# Recognition of a cytidyltransferase-like domain by a minibinder

The target is an archaeal cytidyltransferase-like domain-containing protein.

Target sequence: MSIPKRIGYLAGVFDYCHKGHINIIKKSLKKCDQLVLAVVSDNYANQYKNQKIKHNENKRVSMIKNLDLEIEIVIVDNNEHRPFYEKYGVTHIFHGTDWEKEPYIDFMGRETIEKREIDVVMLPHTPNISSTKIRESEQKHGKNENCTRS

Starting binder sequence: MSKMDKRTLRMIRVFARNAKKLSKEQVEENLFIMRAMIKKLNMSPEVVEKLEKLIEEYEKRLKELQ

Here is the predicted structure of the unmutated complex.
């Protein structure tokens, strides 16, 4: 009998695809067998006029594809994640630890998450990278990435 | 008070405490989500008002990070 497949789900605007975004994506990939990356649509982002999105959704998706990672990219509108949970059989939802887990579950659809027994996993976010840690990992190409200690 | 209201109030306290520790990108992402919470979640008016004040604090912080 095969082990049940872990289907990860990670949502965000991904406007700049900065090293923090890349780090969370890569950490998510290490914790699942398939990753669905849900990119917030232009329509959804524009509903909040004070939010200045620098890149349209096509550009944001293109920047993610250029990472050359094995991920499934979907566009999410109006915070409608639940159809994707069902379509892809999502088992894990990832997000950064700068958020409180329980309010994020409320935001992402508590009733469906609980009914489907989806595991919500908060991951460390790495906003700054120590140059000392970079020297220890000299195999990395063109990126300053590091694990944050708190 | 609903369970969702209580969880949101706890979040508001934590976010207010942590605002100065966040990067520009984290502040922007949190602003997006907090605004979306107000629109999508059925929170009590008292909790919405507190969340709106937190959003204003984060908007001020974002300007400082420019």
């Amino acid at each position: 009998m095969s082990i049940p497949k872990r289907i990860g789900y990670l949502a965000g605007v991904f406007d700049y695809c900065h090293k923090g975004h890349i780090n969370i994506i890569k950490k998510s990939l290490k914790k699942c067998d398939q990753l669905v990356l849900a990119v917030v649509s232009d329509n959804y982002a524009n509903q909040y006029k004070n939010q200045k999105i620098k890149h349209n959704e096509n550009k944001r998706v293109s920047m993610i594809k250029n990472l050359d990672l094995e991920i499934e990219i979907v566009i999410v509108d109006n915070n409608e994640h639940r159809p994707f949970y069902e379509k892809y059989g999502v088992t894990h939802i990832f997000h950064g630890t700068d958020w409180e887990k329980e309010p994020y579950i409320d935001f992402m659809g508590r009733e469906t998450i609980e009914k489907r027994e989806i595991d919500v996993v908060m991951l460390p976010h790495t906003p700054n990278i120590s140059s000392t840690k970079i020297r220890e990992s000299e195999q990395k190409h063109g990126k300053n990435e590091n694990c944050t200690r708190s | 008070m609903s369970k969702m209201d209580k969880r949101t109030l706890r979040m508001i306290r934590v976010f207010a405490r942590n605002a100065k520790k966040l990067s520009k990108e984290q502040v922007e992402e949190n602003l997006f989500i907090m605004r979306a919470m107000i629109k999508k979640l059925n929170m009590s008016p008292e909790v919405v008002e507190k969340l709106e004040k937190l959003i204003e604090e984060y908007e001020k912080r974002l300007k400082e990070l420019q």

All structures and binding effects described here are inferred by computation, not observed in experiments.

## Variant 1

The predicted grip of the p.Glu29Arg + p.Arg35Met variant on the target loosens greatly. In helix 2 of the starting binder, Glu29 grazes target Ala11, Gly12 and Val13, while Arg35 rests against target Tyr48 and Asn50. One substitution reverses a charge and the other removes one. The variant cannot be placed reliably on the target, and either change could be responsible. The starting design remains the running best.

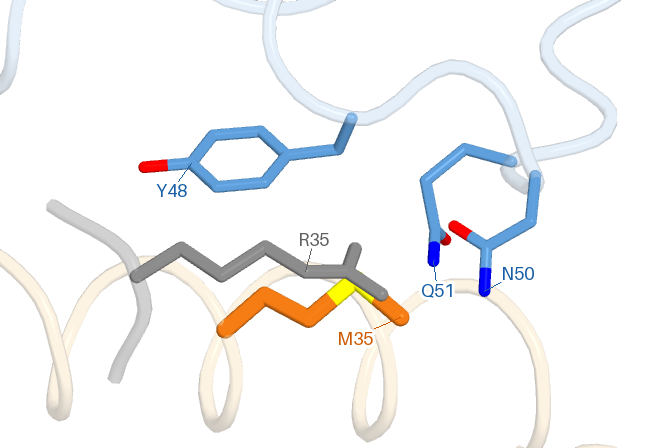
The p.Arg35Met substitution, with the old side chain in gray, the new one in orange, and target Tyr48, Asn50 and Gln51 in blue. In every panel, a dashed line is a polar contact in that particular model; some don't hold up in repeat predictions, and the text doesn't count them.

## Variant 2

If p.Arg7Thr + p.Glu25Trp is introduced, the computed verdict for binding is severe impairment. Binder Arg7, in helix 1, forms a salt bridge with target Asp106, which the short, neutral threonine replaces with a hydrogen bond. In helix 2, Trp25 keeps the contact with target His18 and adds His21, but binder Leu41 loses target Asp106 and Phe107. The missing salt bridge may matter, although the tryptophan could also contribute.

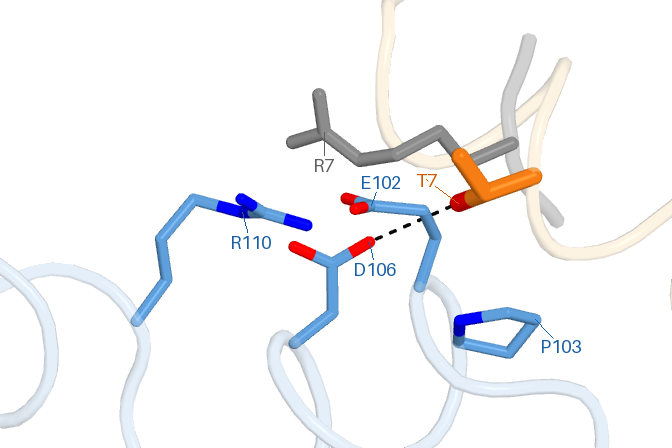
The p.Arg7Thr substitution with target Glu102, Pro103, Asp106 and Arg110.

## Variant 3

Swap in p.Met4Leu + p.Glu25Lys and the binder is predicted to end up much weaker. In the running best, Met4 of helix 1 touches target Asp106, and Glu25 of helix 2 touches target His18. No dependable complex emerges for the variant. Reversing a charge beside a histidine is the more drastic chemical change, but its effect is not isolated.

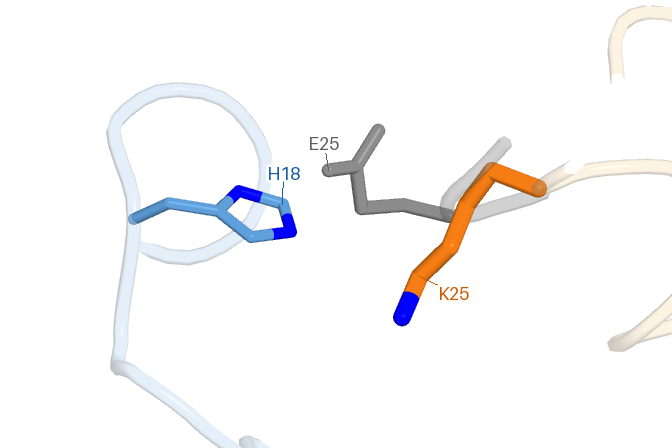
The p.Glu25Lys substitution with target His18.

## Variant 4

For p.Ile33Thr + p.Leu41Ala, the prediction is a binder far looser than the running best. Binder Ile33, in helix 2, lies against target Trp99 and Phe107, and Leu41, in the following loop, meets target Asp106 and Phe107. The variant's placement is uncertain. Both replacements offer less nonpolar surface, which plausibly leaves these aromatic rings poorly covered.

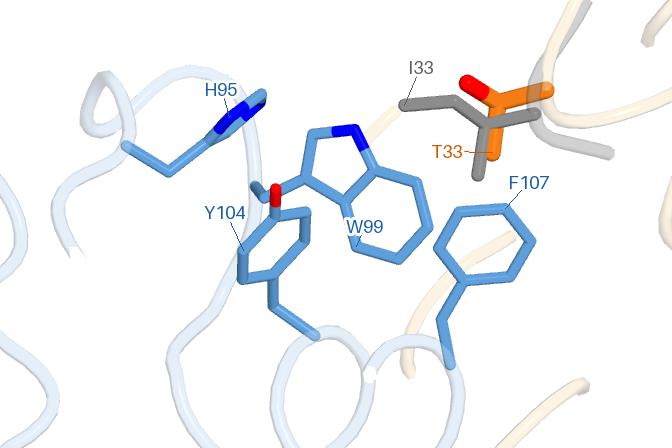
The p.Ile33Thr substitution with target His95, Trp99, Tyr104 and Phe107.

## Variant 5

The modelled grip of the p.Phe15Tyr + p.Glu28Lys variant loosens. In binder helix 1, Tyr15 preserves the phenylalanine's contact with target Trp99 and adds hydrogen bonds to the target backbone from Asp98 to Glu100. In helix 2, the Lys28 backbone bonds to target Gln51, which Glu28 only brushes. Binder Asn30, however, loses its hydrogen bond to target Trp99. The contacts do not clearly explain the decline, though new hydrogen bonds need not repay the cost of removing polar groups from water.

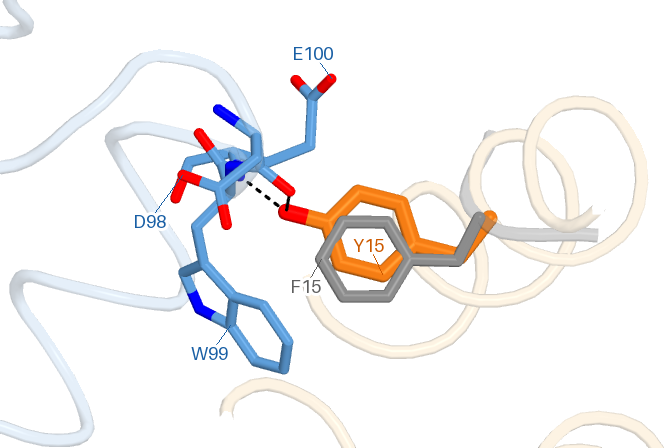
The p.Phe15Tyr substitution with target Asp98, Trp99 and Glu100.

## Variant 6

If p.Leu31Met + p.Leu41Gly is introduced, binding is expected to suffer heavily. Binder Leu31, in helix 2, has no consistent target partner, whereas glycine at loop position 41 deletes the side chain that meets target Asp106 and Phe107. No reliable arrangement is found. As with alanine, lost packing at position 41 is a reasonable suspect, but both cases include a second substitution.

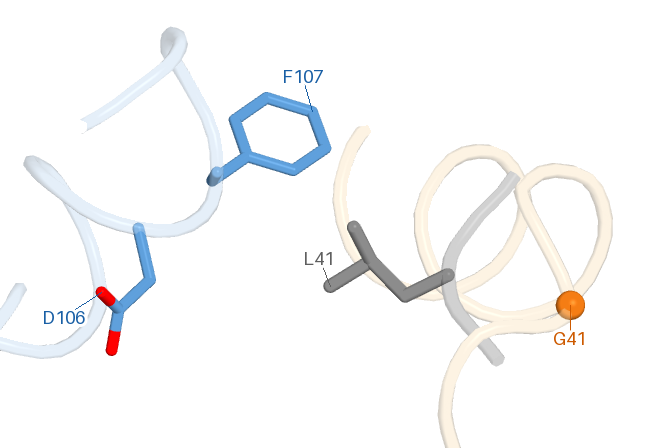
The p.Leu41Gly substitution with target Asp106 and Phe107.

## Variant 7

Swap in p.Arg7His and the modelled binder ends up far weaker. In helix 1, His7 makes a hydrogen bond to target Asp106 in place of the salt bridge. The binder shifts, its Asn30 losing a hydrogen bond to target Asp98 and its Leu41 parting from target Asp106. Histidine is shorter and mostly uncharged, so this single substitution suggests that arginine's reach and charge matter, despite the like charge of nearby target Arg110.

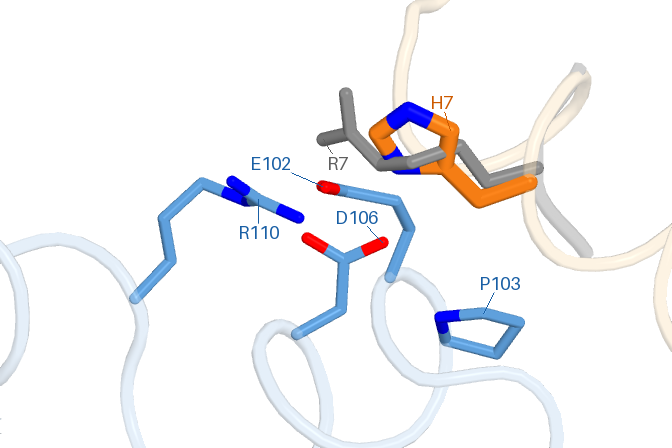
The p.Arg7His substitution with target Glu102, Pro103, Asp106 and Arg110.

## Variant 8

For p.Val14Lys + p.Glu28Gln, the computed outcome is a binder likely tighter than the running best. In helix 1, Val14 simply touches target Glu100, whereas Lys14 adds a salt bridge. In helix 2, Gln28 makes only glancing contact with target Tyr16 and Gln51. Binder Glu29 and Met34 also settle against target Val13 and Trp99, respectively. The new charge pair is an attractive explanation, though it is not tested alone. Both substitutions are carried forward.

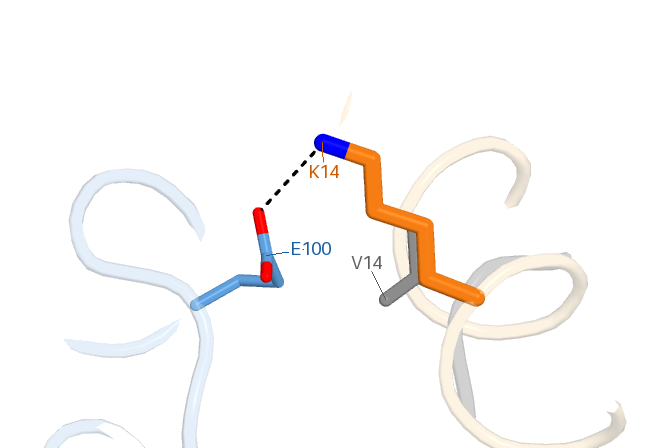
The p.Val14Lys substitution with target Glu100.

## Variant 9

The predicted grip of the p.Gln26Phe + p.Glu29Asp variant loosens sharply. In binder helix 2, Gln26 skims target Asp98 and His125, while Phe26 sits against target Gly20 and His125. Binder Asp29 hydrogen-bonds to target His21 but lacks the glutamate's packing and backbone hydrogen bond at target Val13. Aspartate may be one methylene too short, although the added ring could share the blame.

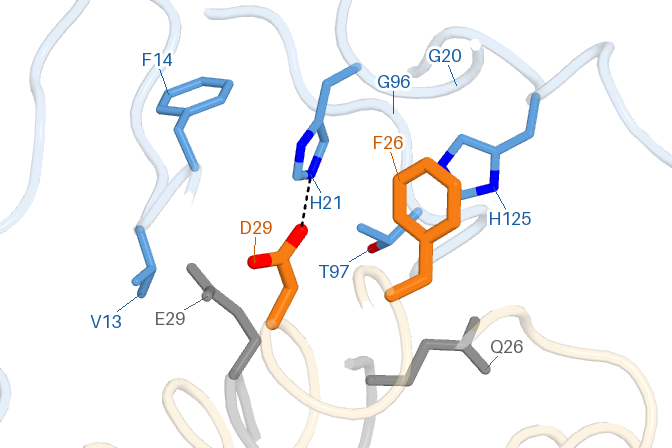
The p.Gln26Phe + p.Glu29Asp substitutions with target residues including Val13, Gly20, His21 and His125.

## Variant 10

If p.Arg7Val + p.Ala36Gln is introduced, the predicted verdict is a large loss of binding. Valine in helix 1 cannot reproduce the arginine's salt bridge to target Asp106. In helix 2, the small Ala36 fits against target Tyr48 and Phe107, where glutamine may be too bulky or polar. Both explanations are tentative, since the variant yields no trustworthy complex.

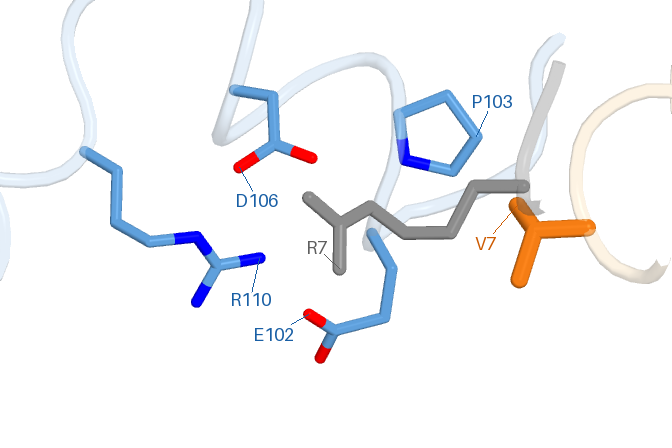
The p.Arg7Val substitution with target Glu102, Pro103, Asp106 and Arg110.

## Variant 11

Swap in p.Phe15Asp + p.Phe32Leu and a much weaker binder is expected. Binder Phe15, in helix 1, contacts target Asp98 and Trp99, and Phe32, in helix 2, nestles among target Val13, Val40, Tyr44, Ala45 and Tyr48. The new contacts cannot be established. Aspartate would bring negative charge to an acidic loop, and leucine would probably fill the pocket less completely.

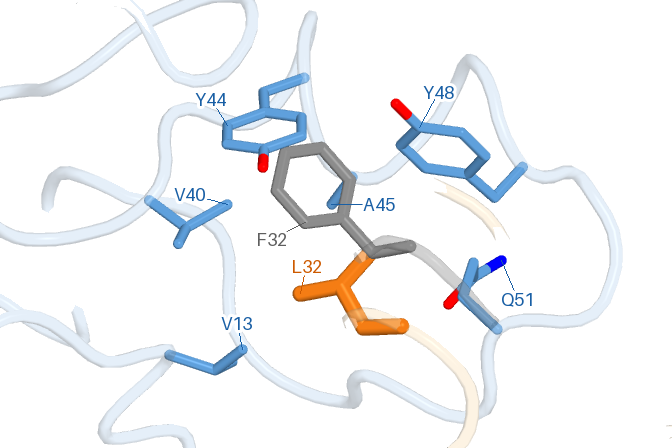
The p.Phe32Leu substitution with target Val13, Val40, Tyr44, Ala45, Tyr48 and Gln51.

## Variant 12

For p.Lys39Gln, the prediction is tighter binding than the running best. Near the end of binder helix 2, Lys39 leans on target Tyr48. Glutamine keeps that contact and adds a hydrogen bond, suggesting that a neutral amide suits this site. Gains elsewhere may help: binder Lys24 meets target Tyr16, and binder Gln28 and Glu29 bond to the target backbone at Lys52 and Phe14, respectively. The substitution joins the running best.

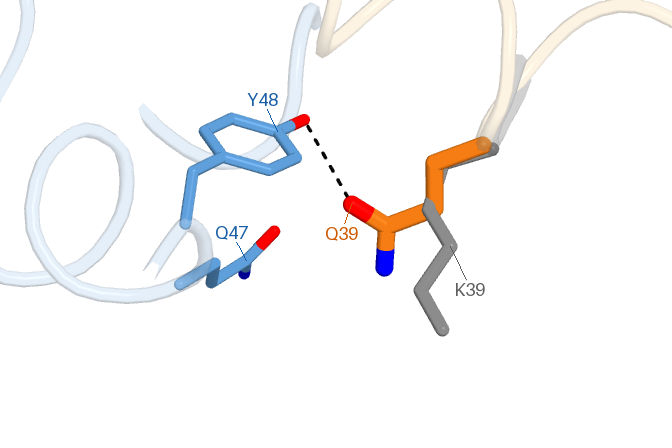
The p.Lys39Gln substitution with target Gln47 and Tyr48.

## Variant 13

The computed grip of the p.Glu29Ile variant slackens greatly. In helix 2 of the running best, Glu29 hydrogen-bonds to target His21 and to the backbone of target Val13 and Phe14. An isoleucine side chain can make none of these bonds, and the variant has no well-defined position on the target. Together with the arginine and aspartate variants, this suggests a need for a carboxylate with glutamate's reach.

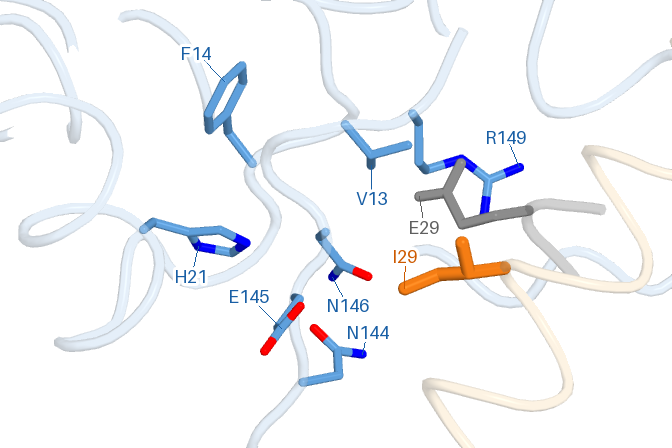
The p.Glu29Ile substitution with target residues including Val13, Phe14 and His21.

## Variant 14

If p.Phe32Tyr is introduced, the modelled verdict for binding is impairment. This helix 2 ring stays against target Val13, Val40 and Tyr44 and gains a hydrogen bond to target Asn79, but gives up target Ala45, Tyr48 and Gln51. Binder Ala36 also loses target Tyr48. Accommodating the hydroxyl seems to cost more in packing than the new bond returns.

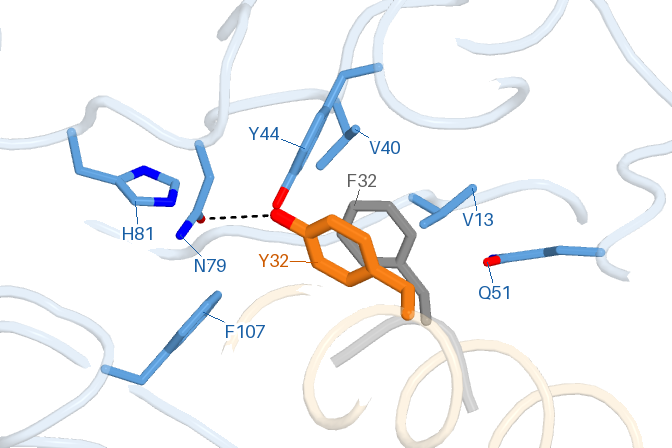
The p.Phe32Tyr substitution with target residues including Val13, Val40, Tyr44 and Asn79.

## Variant 15

Swap p.Arg7His into the current running best and the binder is again predicted to be far weaker. In helix 1, His7 touches target Glu102 and Pro103, but the salt bridge to target Asp106 disappears and the binder moves. Its Arg10 gains a salt bridge to target Glu100, while its Phe15 leaves target Trp99. A charge pair elsewhere apparently cannot make up for the losses.

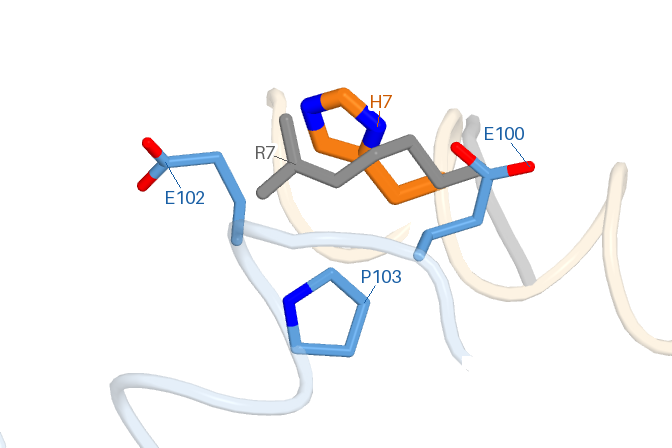
The p.Arg7His substitution, with the old binder superimposed on the new pose, and target Glu100, Glu102 and Pro103.

## Variant 16

For p.Asn18Arg + p.Leu62Phe, the expected outcome is a binder tighter than the running best. Neither original residue engages the target consistently. In helix 1, Arg18 now forms a salt bridge with target Glu100 and a hydrogen bond to the backbone of target Asp98. In helix 3, Phe62 lies against target Lys52. Either extension of the interface could account for the gain, and both substitutions are kept.

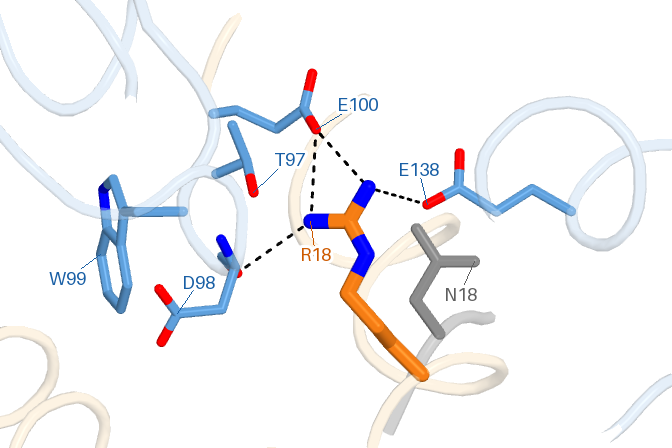
The p.Asn18Arg substitution with target residues including Asp98, Trp99 and Glu100.

## Variant 17

The predicted grip of the p.Met4Lys + p.Lys24Ile variant neither tightens nor loosens appreciably. Binder position 4, in helix 1, still touches target Asp106, with no salt bridge from the lysine. Position 24, in helix 2, still touches target Tyr16. These contacts may depend more on aliphatic carbons than on charge. The running best is unchanged.

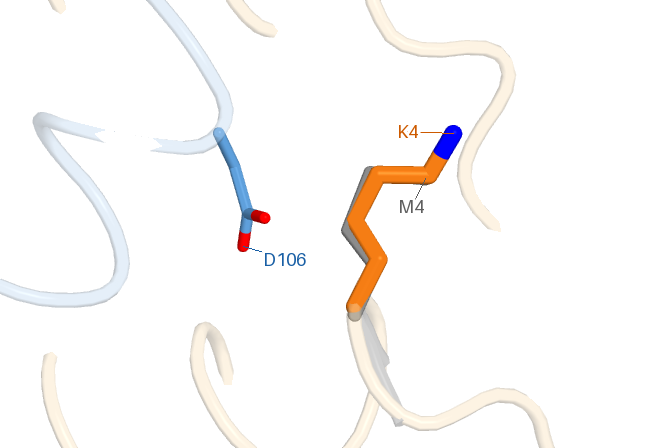
The p.Met4Lys substitution with target Asp106.

## Variant 18

If p.Lys14Ile + p.Lys63Glu is introduced, the computed verdict is essentially no change. In binder helix 1, Ile14 retains contact with target Glu100 but forfeits the salt bridge. In helix 3, Glu63 pairs with target Lys52, where Lys63 has no regular partner. The loss and gain may cancel, or binder Arg18 may already satisfy target Glu100. Neither substitution is retained.

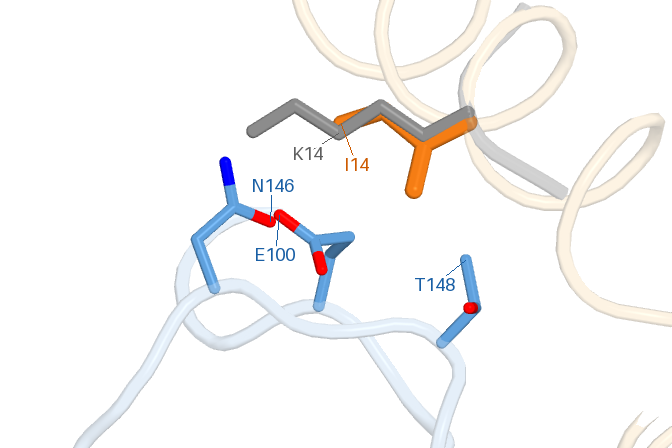
The p.Lys14Ile substitution with target Glu100, Asn146 and Thr148.

## The final design and what the target favors

The overall best is variant 16, which carries p.Val14Lys + p.Asn18Arg + p.Glu28Gln + p.Lys39Gln + p.Leu62Phe. Its interface is modelled with confidence, and it is predicted to bind far better than the starting design.

Final binder sequence: MSKMDKRTLRMIRKFARRAKKLSKEQVQENLFIMRAMIQKLNMSPEVVEKLEKLIEEYEKRFKELQ

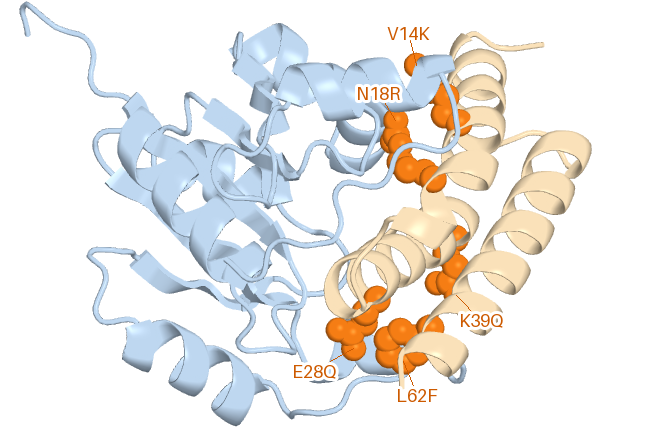
The whole final complex, with the target in pale blue, the binder in pale orange, and side chains that differ from the start as orange spheres.

On binder helix 1, the predictions favor long, positive side chains facing the target's acids: Arg7 for target Asp106, and Lys14 and Arg18 for target Glu100. Arg7 has the firmest support, since the other two arrive with partner substitutions and Lys14 may be replaceable.

On helix 2, they favor glutamate at position 29 to reach the target backbone and His21, phenylalanine at 32 for the largely nonpolar pocket, and glutamine at 39 beside target Tyr48, although that hydrogen bond is absent from the final model. Paired substitutions suggest keeping binder Phe15, Ile33, Ala36 and Leu41 as a nonpolar surface for target Trp99 and Phe107. Binder Gln28 and Phe62 add contacts around target Lys52, while binder positions 4 and 24 appear tolerant.

The predictions disfavor shortening or neutralizing binder Arg7 and Glu29, trimming the nonpolar contacts, and trading close aromatic packing for an extra hydrogen bond.